Biochemist: The target is an amidohydrolase family protein from Actinomycetes: MSAYEWLRPSAKEFIGWDVDVLYGPWPRHHRDIGLAEVRARLGRSPVASALALSTRGPLYDDGEGNAETVRDLADCPELLPVGTIDVRDALTAQDRLDELAVAKVRFLRLFTTEQMAEPGFPGYRRVVSLALERGLTLLHDGDPRRFGPPLMGLGADVLFLDLHAYLLADFLLMAREEPGFRATTRMLSGPDSIERVVETVGPRHLVFGSRTPFMDISPQTLRLRYADITDDDRAAIATKNVEELLA

The starting design is a 94-residue minibinder: KEDKSLEAFAEENRKSKEGKIALAIIYLAMDLYESEDTSFEGREKELAELGKALKKTLTKDELKEALKILNEGDRAAFAKAVLYNVIKNYQENQ

Backbone model:
């Protein structure tokens, strides 16, 4: 029996979209967690739908990973495919981005940490430029203080996946100027972190993203469900902000 | 019966400053405890962030009141575990 037995939150649905879901092997994880198990975990949670992708892209080949993601998720009505591009293969990125457009993929996840990319690298900049020209929304790993500034002024839609509560002030300074900059609530672990974003820049700057299966979704759903914000603001973060991007 | 469900506890405590601090401690403990199968790097950062948040945002009296809210049943066990790890991590980052 889990030591958290009394901690089990309700599975009653209230989160329309989880933007940060992976399936497959990961280098620092002892077990592969395949698509079926990921779907089961989401099904036991308050999450209705998710953006997801196979780890084959960042670990082996972006084209093969993208094809796998599109193929695997075709039979999963609650999941939408996210593409990825290895920023180290930037010379031919246009072709792979065009393949994503044929598949109607609208979100591009970057793995700059795993690929040891820096904001100033020409390959990173080229991939970002090509993606933004195609209207893709970026799912961006890494420190927003490093990767946010070069994305400012471009009209970009960016979901920062690794905003920590300690970094909140720098994110808020950028969000004041960038209506398209959003962050997931996963790492907003301070007592009033969500409330501060909502009060300072508004609820449009947050989305839900769990990093399932590599982090437990339960505390993340509780942070949003019981945040001291209005029900309309909660619904924006849980659902409507992503629906706007999908429109 | 003796411990209310976490959601009942959260509903009662989500509006006061001390209640929000108590909830943040519980949610962070859940992040740290239930991440048993992962070596994902966020664990150490979250301990450091909680320690910084406690140092920067709490008066002595506010911490005392939040700990009173946590000092029952399974909440007390979680509070002790989190505080031990926060203090340890804070000292190691000095």
């Amino acid at each position: 029996m889990s030591a958290y037995e009394w901690l089990r939150p309700s599975a009653k649905e209230f989160i329309g979209w989880d933007v940060d879901v992976l399936y497959g092997p990961w280098p620092r994880h002892h077990r592969d967690i395949g698509l079926a198990e990921v779907r089961a975990r989401l099904g036991r949670s308050p999450v209705a739908s998710a953006l997801a992708l196979s780890t084959r892209g960042p670990l082996y080949d972006d084209g093969e990973g993208n094809a796998e993601t599109v193929r695997d998720l075709a039979d999963c009505p609650e999941l939408l495919p996210v593409g990825t591009i290895d920023v180290r293969d930037a010379l031919t990125a246009q072709d792979r981005l065009d393949e994503l457009a044929v598949a109607k993929v609208r979100f591009l996840r970057l793995f700059t940490t795993e690929q040891m990319a820096e904001p100033g690298f020409p390959g990173y900049r080229r991939v970002v430029s090509l993606a933004l020209e195609r209207g893709l929304t970026l799912l961006h790993d890494g420190d927003p203080r490093r990767f946010g500034p070069p994305l400012m002024g471009l009209g970009a839609d960016v979901l920062f996946l690794d905003l920590h509560a300690y970094l909140l002030a720098d994110f808020l300074l950028m969000a004041r100027e960038e209506p398209g900059f959003r962050a997931t609530t996963r790492m907003l672990s301070g007592p009033d972190s969500i409330e501060r974003v909502v009060e300072t820049v508004g609820p449009r700057h947050l989305v839900f993203g769990s990093r399932t299966p590599f982090m437990d979704i339960s505390p993340q759903t509780l942070r949003l469900r019981y945040a001291d914000i209005t029900d309309d603001d909660r619904a924006a973060i849980a659902t409507k902000n992503v629906e706007e991007l999908l429109a | 019966k003796e411990d209310k469900s976490l959601e009942a506890f959260a509903e009662e405590n989500r509006k006061s400053k001390e209640g929000k601090i108590a909830l943040a401690i519980i949610y962070l403990a859940m992040d740290l405890y239930e991440s048993e199968d992962t070596s994902f790097e966020g664990r150490e950062k979250e301990l450091a962030e909680l320690g910084k948040a406690l140092k920067k945002t709490l008066t002595k009296d506010e911490l005392k009141e939040a700990l009173k809210i946590l000092n029952e049943g399974d909440r007390a066990a979680f509070a002790k575990a989190v505080l031990y790890n926060v203090i340890k991590n804070y000292q190691e980052n000095q």

Where do they meet?

Structural biologist: Binder helices 1 and 2 cover the target's Pro191 and its helical stretch around Leu222, Arg223 and Tyr226. Helices 1 and 5 flank target Trp6 and Leu7. All the structures and binding effects I describe are computed predictions, not laboratory measurements.

Biochemist: Would Y27M+D37Q strengthen the binder's grip?

Structural biologist: No, the predicted grip is far weaker. Methionine still meets target Leu222 and Arg223, and binder position 37 stays peripheral, but binder Glu7 loses its bonds to target Arg225 and Tyr226. The tyrosine ring may brace that region, though neither edit is isolated.

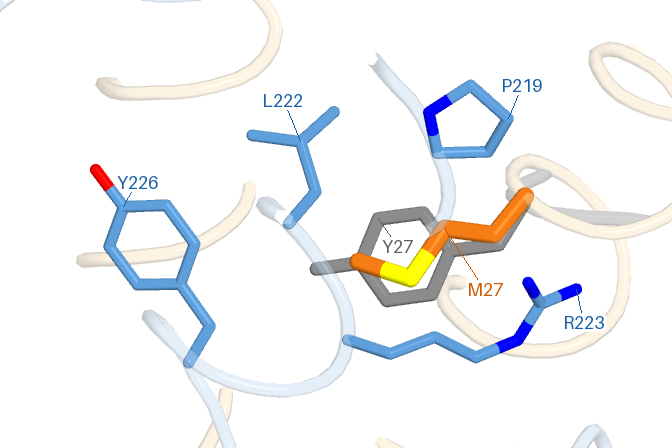
Y27M beside target Pro219, Leu222, Arg223 and Tyr226, with the old side chain gray, the new one orange and target residues blue. Throughout, dashed lines are the polar contacts of just the one model drawn; some don't hold up in repeat predictions, and the text doesn't count them.

Biochemist: Is binding better after R14S, or not?

Structural biologist: It's predicted to be worse. Serine keeps contact with target Tyr226 but loses arginine's hydrogen bond to the target's Ala227 backbone. The binder also shifts, and its Glu7 no longer hydrogen-bonds to that tyrosine.

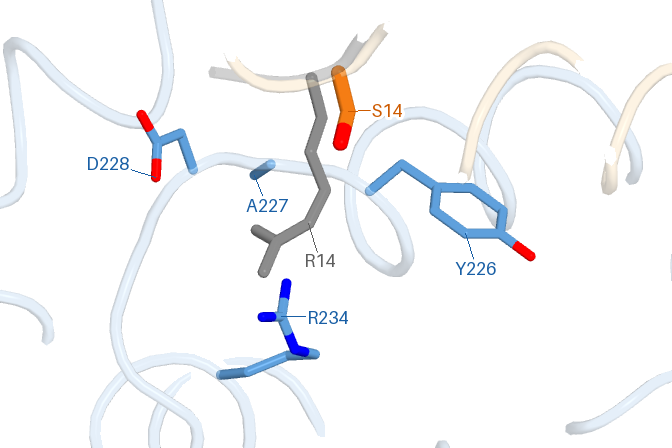
R14S near target Tyr226, Ala227 and Arg234.

Biochemist: Is it correct that the E34D mutant outperforms the running best, still the start?

Structural biologist: No, predicted performance is on par. The shorter aspartate gives up packing against target Tyr4 and Asp216, yet still holds a negative charge near Asp216, so any repulsion probably persists.

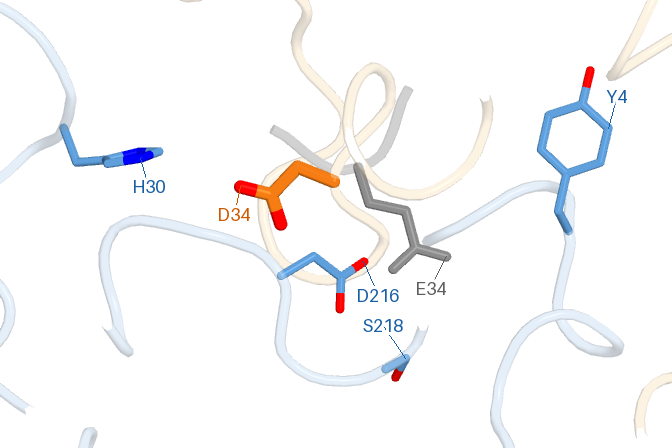
E34D near target Tyr4 and Asp216.

Biochemist: How does binding shift, if at all, with D3Y+E34L?

Structural biologist: It shifts upward in the prediction, making this the running best. Binder position 3, previously without steady contact, gains a backbone hydrogen bond to target Trp6. Leucine lies against target Asp216 without glutamate's like charge. Either change could explain the gain.

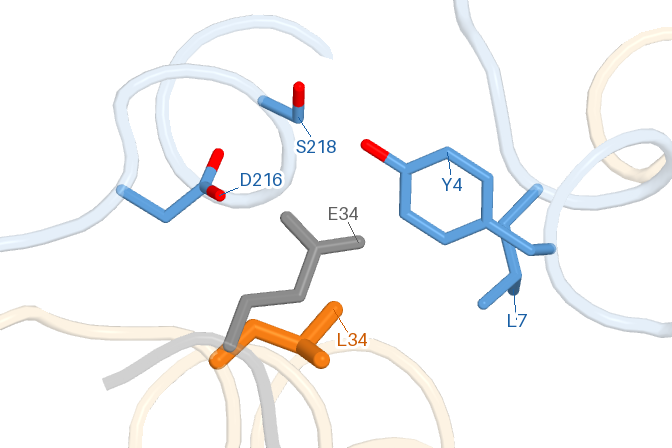
E34L near target Tyr4, Leu7 and Asp216.

Biochemist: Does Y84Q represent an improvement?

Structural biologist: Yes, a predicted improvement, and it carries forward. Neither side chain steadily touches the target, so direct contacts don't explain it. Elsewhere, binder Leu6, Arg43 and Lys80 pick up target Leu222, Met215 and Trp6, respectively, suggesting an indirect effect.

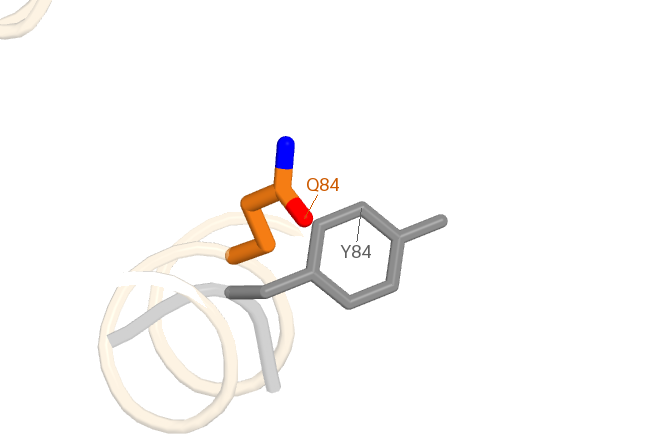
Y84Q, with no target residue close enough to draw.

Biochemist: Would I21E tighten the grip?

Structural biologist: No, modelled binding stays roughly where it was. Glutamate rests against target Pro191 as isoleucine does, perhaps using the nonpolar part of its side chain. The running best keeps isoleucine.

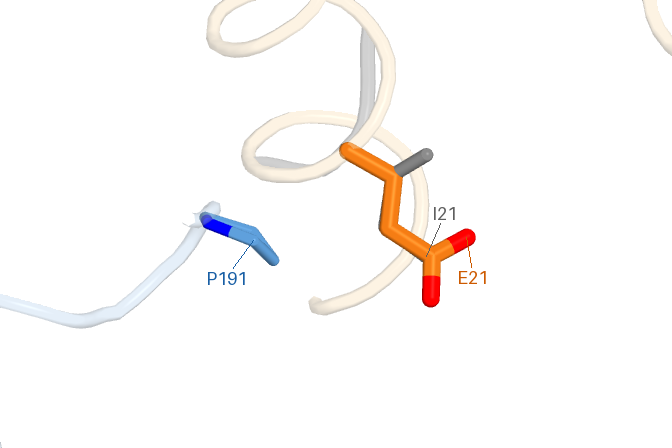
I21E beside target Pro191.

Biochemist: Is binding better after D31N+S35Y?

Structural biologist: No, it's predicted to be far worse. Binder Asp31 forms a salt bridge with target Arg223 and a hydrogen bond with target Gln220; neutral asparagine makes neither. The new tyrosine bonds to target Arg41 and Pro213, but serine's bond to the target's Asp216 backbone goes, as does binder Glu36's salt bridge to that Arg41. Both edits may contribute.

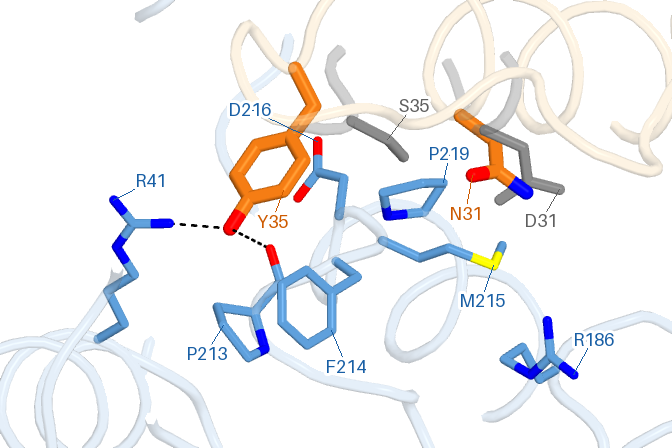
D31N+S35Y among target Arg41, Pro213, Met215, Asp216 and Pro219.

Biochemist: Is it fair to say D31T+E46M outperforms the running best?

Structural biologist: No, it underperforms in the prediction. Threonine also loses the links to target Gln220 and Arg223, while methionine drops binder Glu46's hydrogen bond to target His164. That again suggests binder Asp31 matters, although it never changes alone.

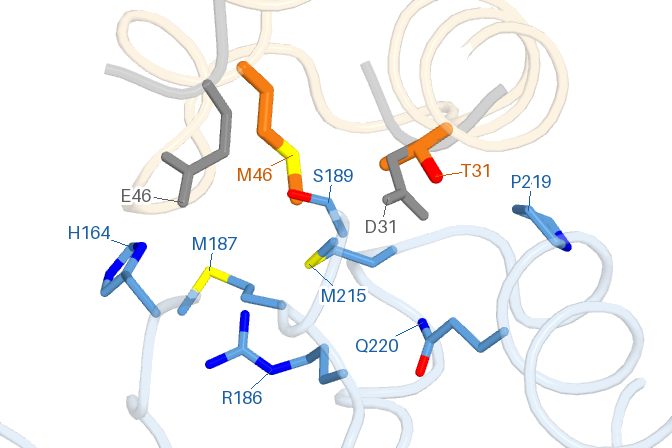
D31T+E46M with target His164, Met215, Pro219 and Gln220.

Biochemist: Can you tell me how binding shifts with K4P?

Structural biologist: The computed shift is downward. Lysine's backbone hydrogen bond to target Trp6 disappears, and proline only grazes target Met1 and Trp6. Proline restricts the backbone and has no amide hydrogen, either of which could spoil that pairing.

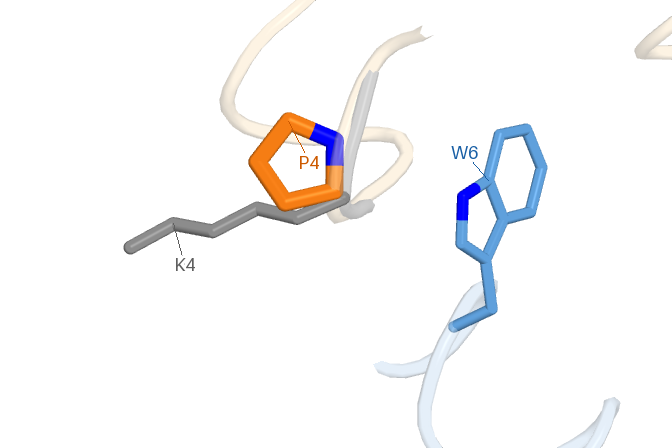
K4P beside target Trp6.

Biochemist: Is R14S an improvement on the current running best?

Structural biologist: No, predicted binding is neither better nor worse, so arginine stays. Serine again keeps target Tyr226 and loses the bond to target Ala227. Here, however, binder Glu7 retains its contacts, which may be why the same edit costs less.

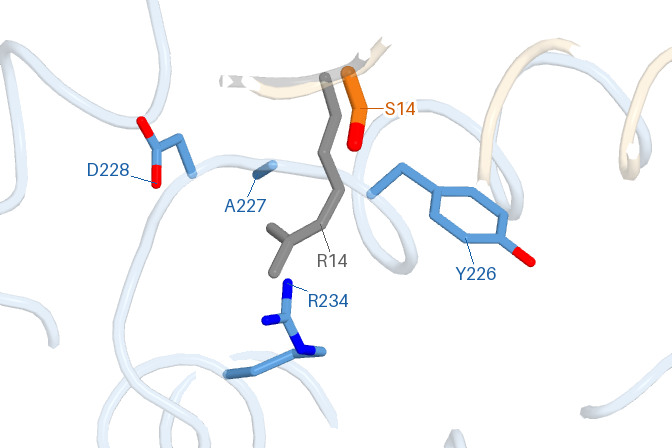
R14S with target Tyr226, Ala227, Asp228 and Arg234.

Biochemist: Would L83A strengthen the binder's hold?

Structural biologist: Yes, predicted binding is far stronger, and this becomes the running best. Leucine only brushes target Trp6 and Leu7, whereas alanine settles against the tryptophan. Binder Gln84 now reaches it too, and binder Lys80 meets target Leu7. Less bulk plausibly lets helix 5 sit closer.

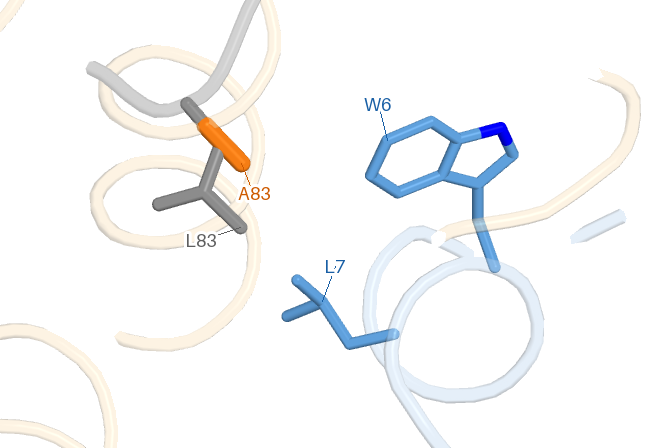
L83A beside target Trp6 and Leu7.

Biochemist: Is binding better after A24S, or not?

Structural biologist: Not better; the prediction is essentially unchanged. Both small side chains sit against target Pro191, and the hydroxyl adds no hydrogen bond to the target. Alanine stays.

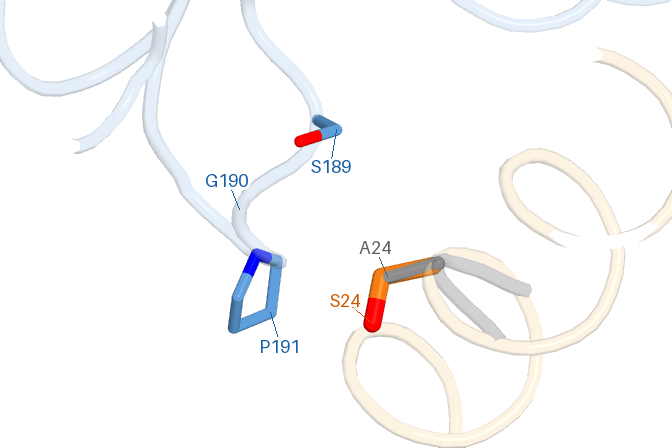
A24S near target Ser189, Gly190 and Pro191.

Biochemist: Is it correct that K80E+I87W outperforms the running best?

Structural biologist: No, it's predicted to underperform by a wide margin. Binder Lys80 lies along target Ala3, Trp6 and Leu7, and binder Ile87 skims that tryptophan; neither replacement holds a steady contact. Binder Lys4 also loses its backbone bond there. Losing lysine's long nonpolar stem may hurt, but so may the added bulk.

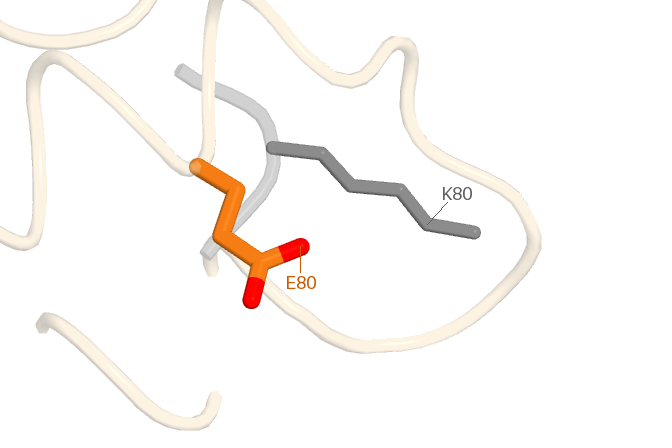
K80E, with the old binder laid onto the new pose and no target residue close enough to draw.

Biochemist: How does binding shift, if at all, with G42T?

Structural biologist: Downward, by prediction. Glycine lightly touches target His164, while threonine grazes target Arg28, whose salt bridge to binder Glu41 is lost. This loop may need a backbone shape that glycine adopts more easily.

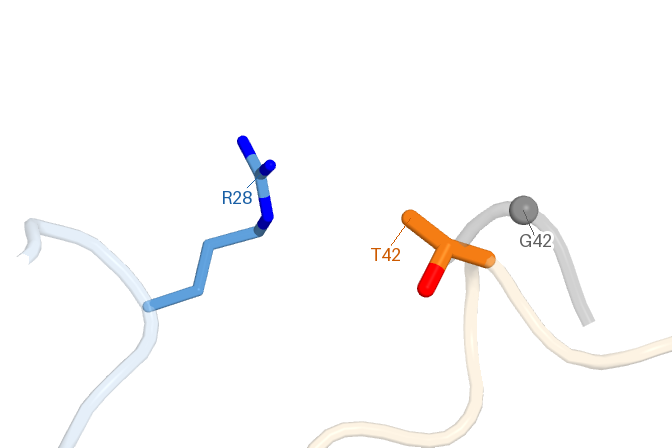
G42T near target Arg28.

Biochemist: Does the E11D mutant represent an improvement?

Structural biologist: No, expected binding is neither better nor worse. Both acids lean on target Tyr226, so their difference in length seems unimportant. Glutamate stays.

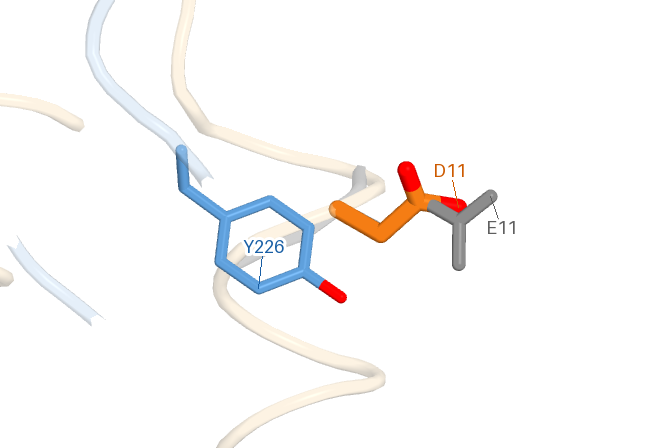
E11D beside target Tyr226.

Biochemist: Would L6I+E41D strengthen the grip?

Structural biologist: No, predicted binding stays about level. Isoleucine preserves leucine's backbone bond to target Trp6 and its packing with target Trp6, Leu7 and Leu222. Aspartate loses glutamate's salt bridge to target Arg28, suggesting that this bridge alone doesn't explain the G42T result.

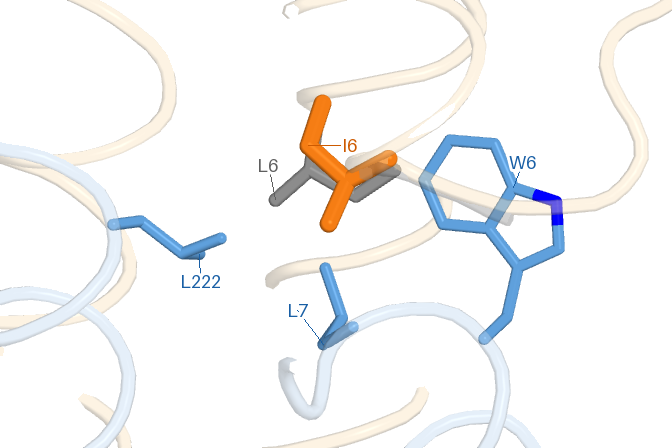
L6I among target Trp6, Leu7 and Leu222.

Biochemist: Which design comes out best overall?

Structural biologist: The one carrying D3Y+E34L+L83A+Y84Q, predicted to bind far better than the start: KEYKSLEAFAEENRKSKEGKIALAIIYLAMDLYLSEDTSFEGREKELAELGKALKKTLTKDELKEALKILNEGDRAAFAKAVAQNVIKNYQENQ

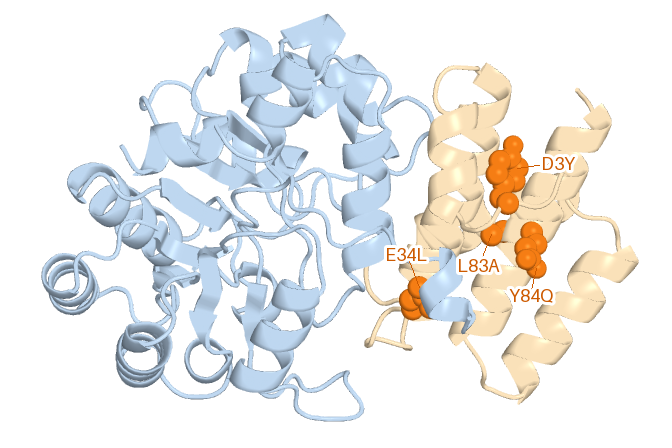
The final complex, with the target pale blue, the binder pale orange and side chains that differ from the start as orange spheres.

Biochemist: What does this target want from a binder?

Structural biologist: The predictions favor a close fit around target Trp6 and Leu7. On the binder, that means backbone hydrogen bonds from positions 3, 4 and 6, a branched hydrophobic residue at 6, probably lysine at 80, glutamine over tyrosine at 84 and, most clearly, a small alanine at 83.

Across the rest of the site, they appear to favor binder Glu7 against target Arg225 and Tyr226, binder Tyr27 over target Leu222, binder Asp31 paired with target Arg223, and an uncharged residue at binder position 34 beside target Asp216. Those preferences rest on contacts and combined edits, so they are less certain.

Binder positions 11, 21 and 24 tolerate the replacements tried, while the value of Arg14 depends on the background. The predictions argue against proline at 4, threonine in place of Gly42, and combinations that strip the acid from 31 or remove helix 5's contacts with target Trp6.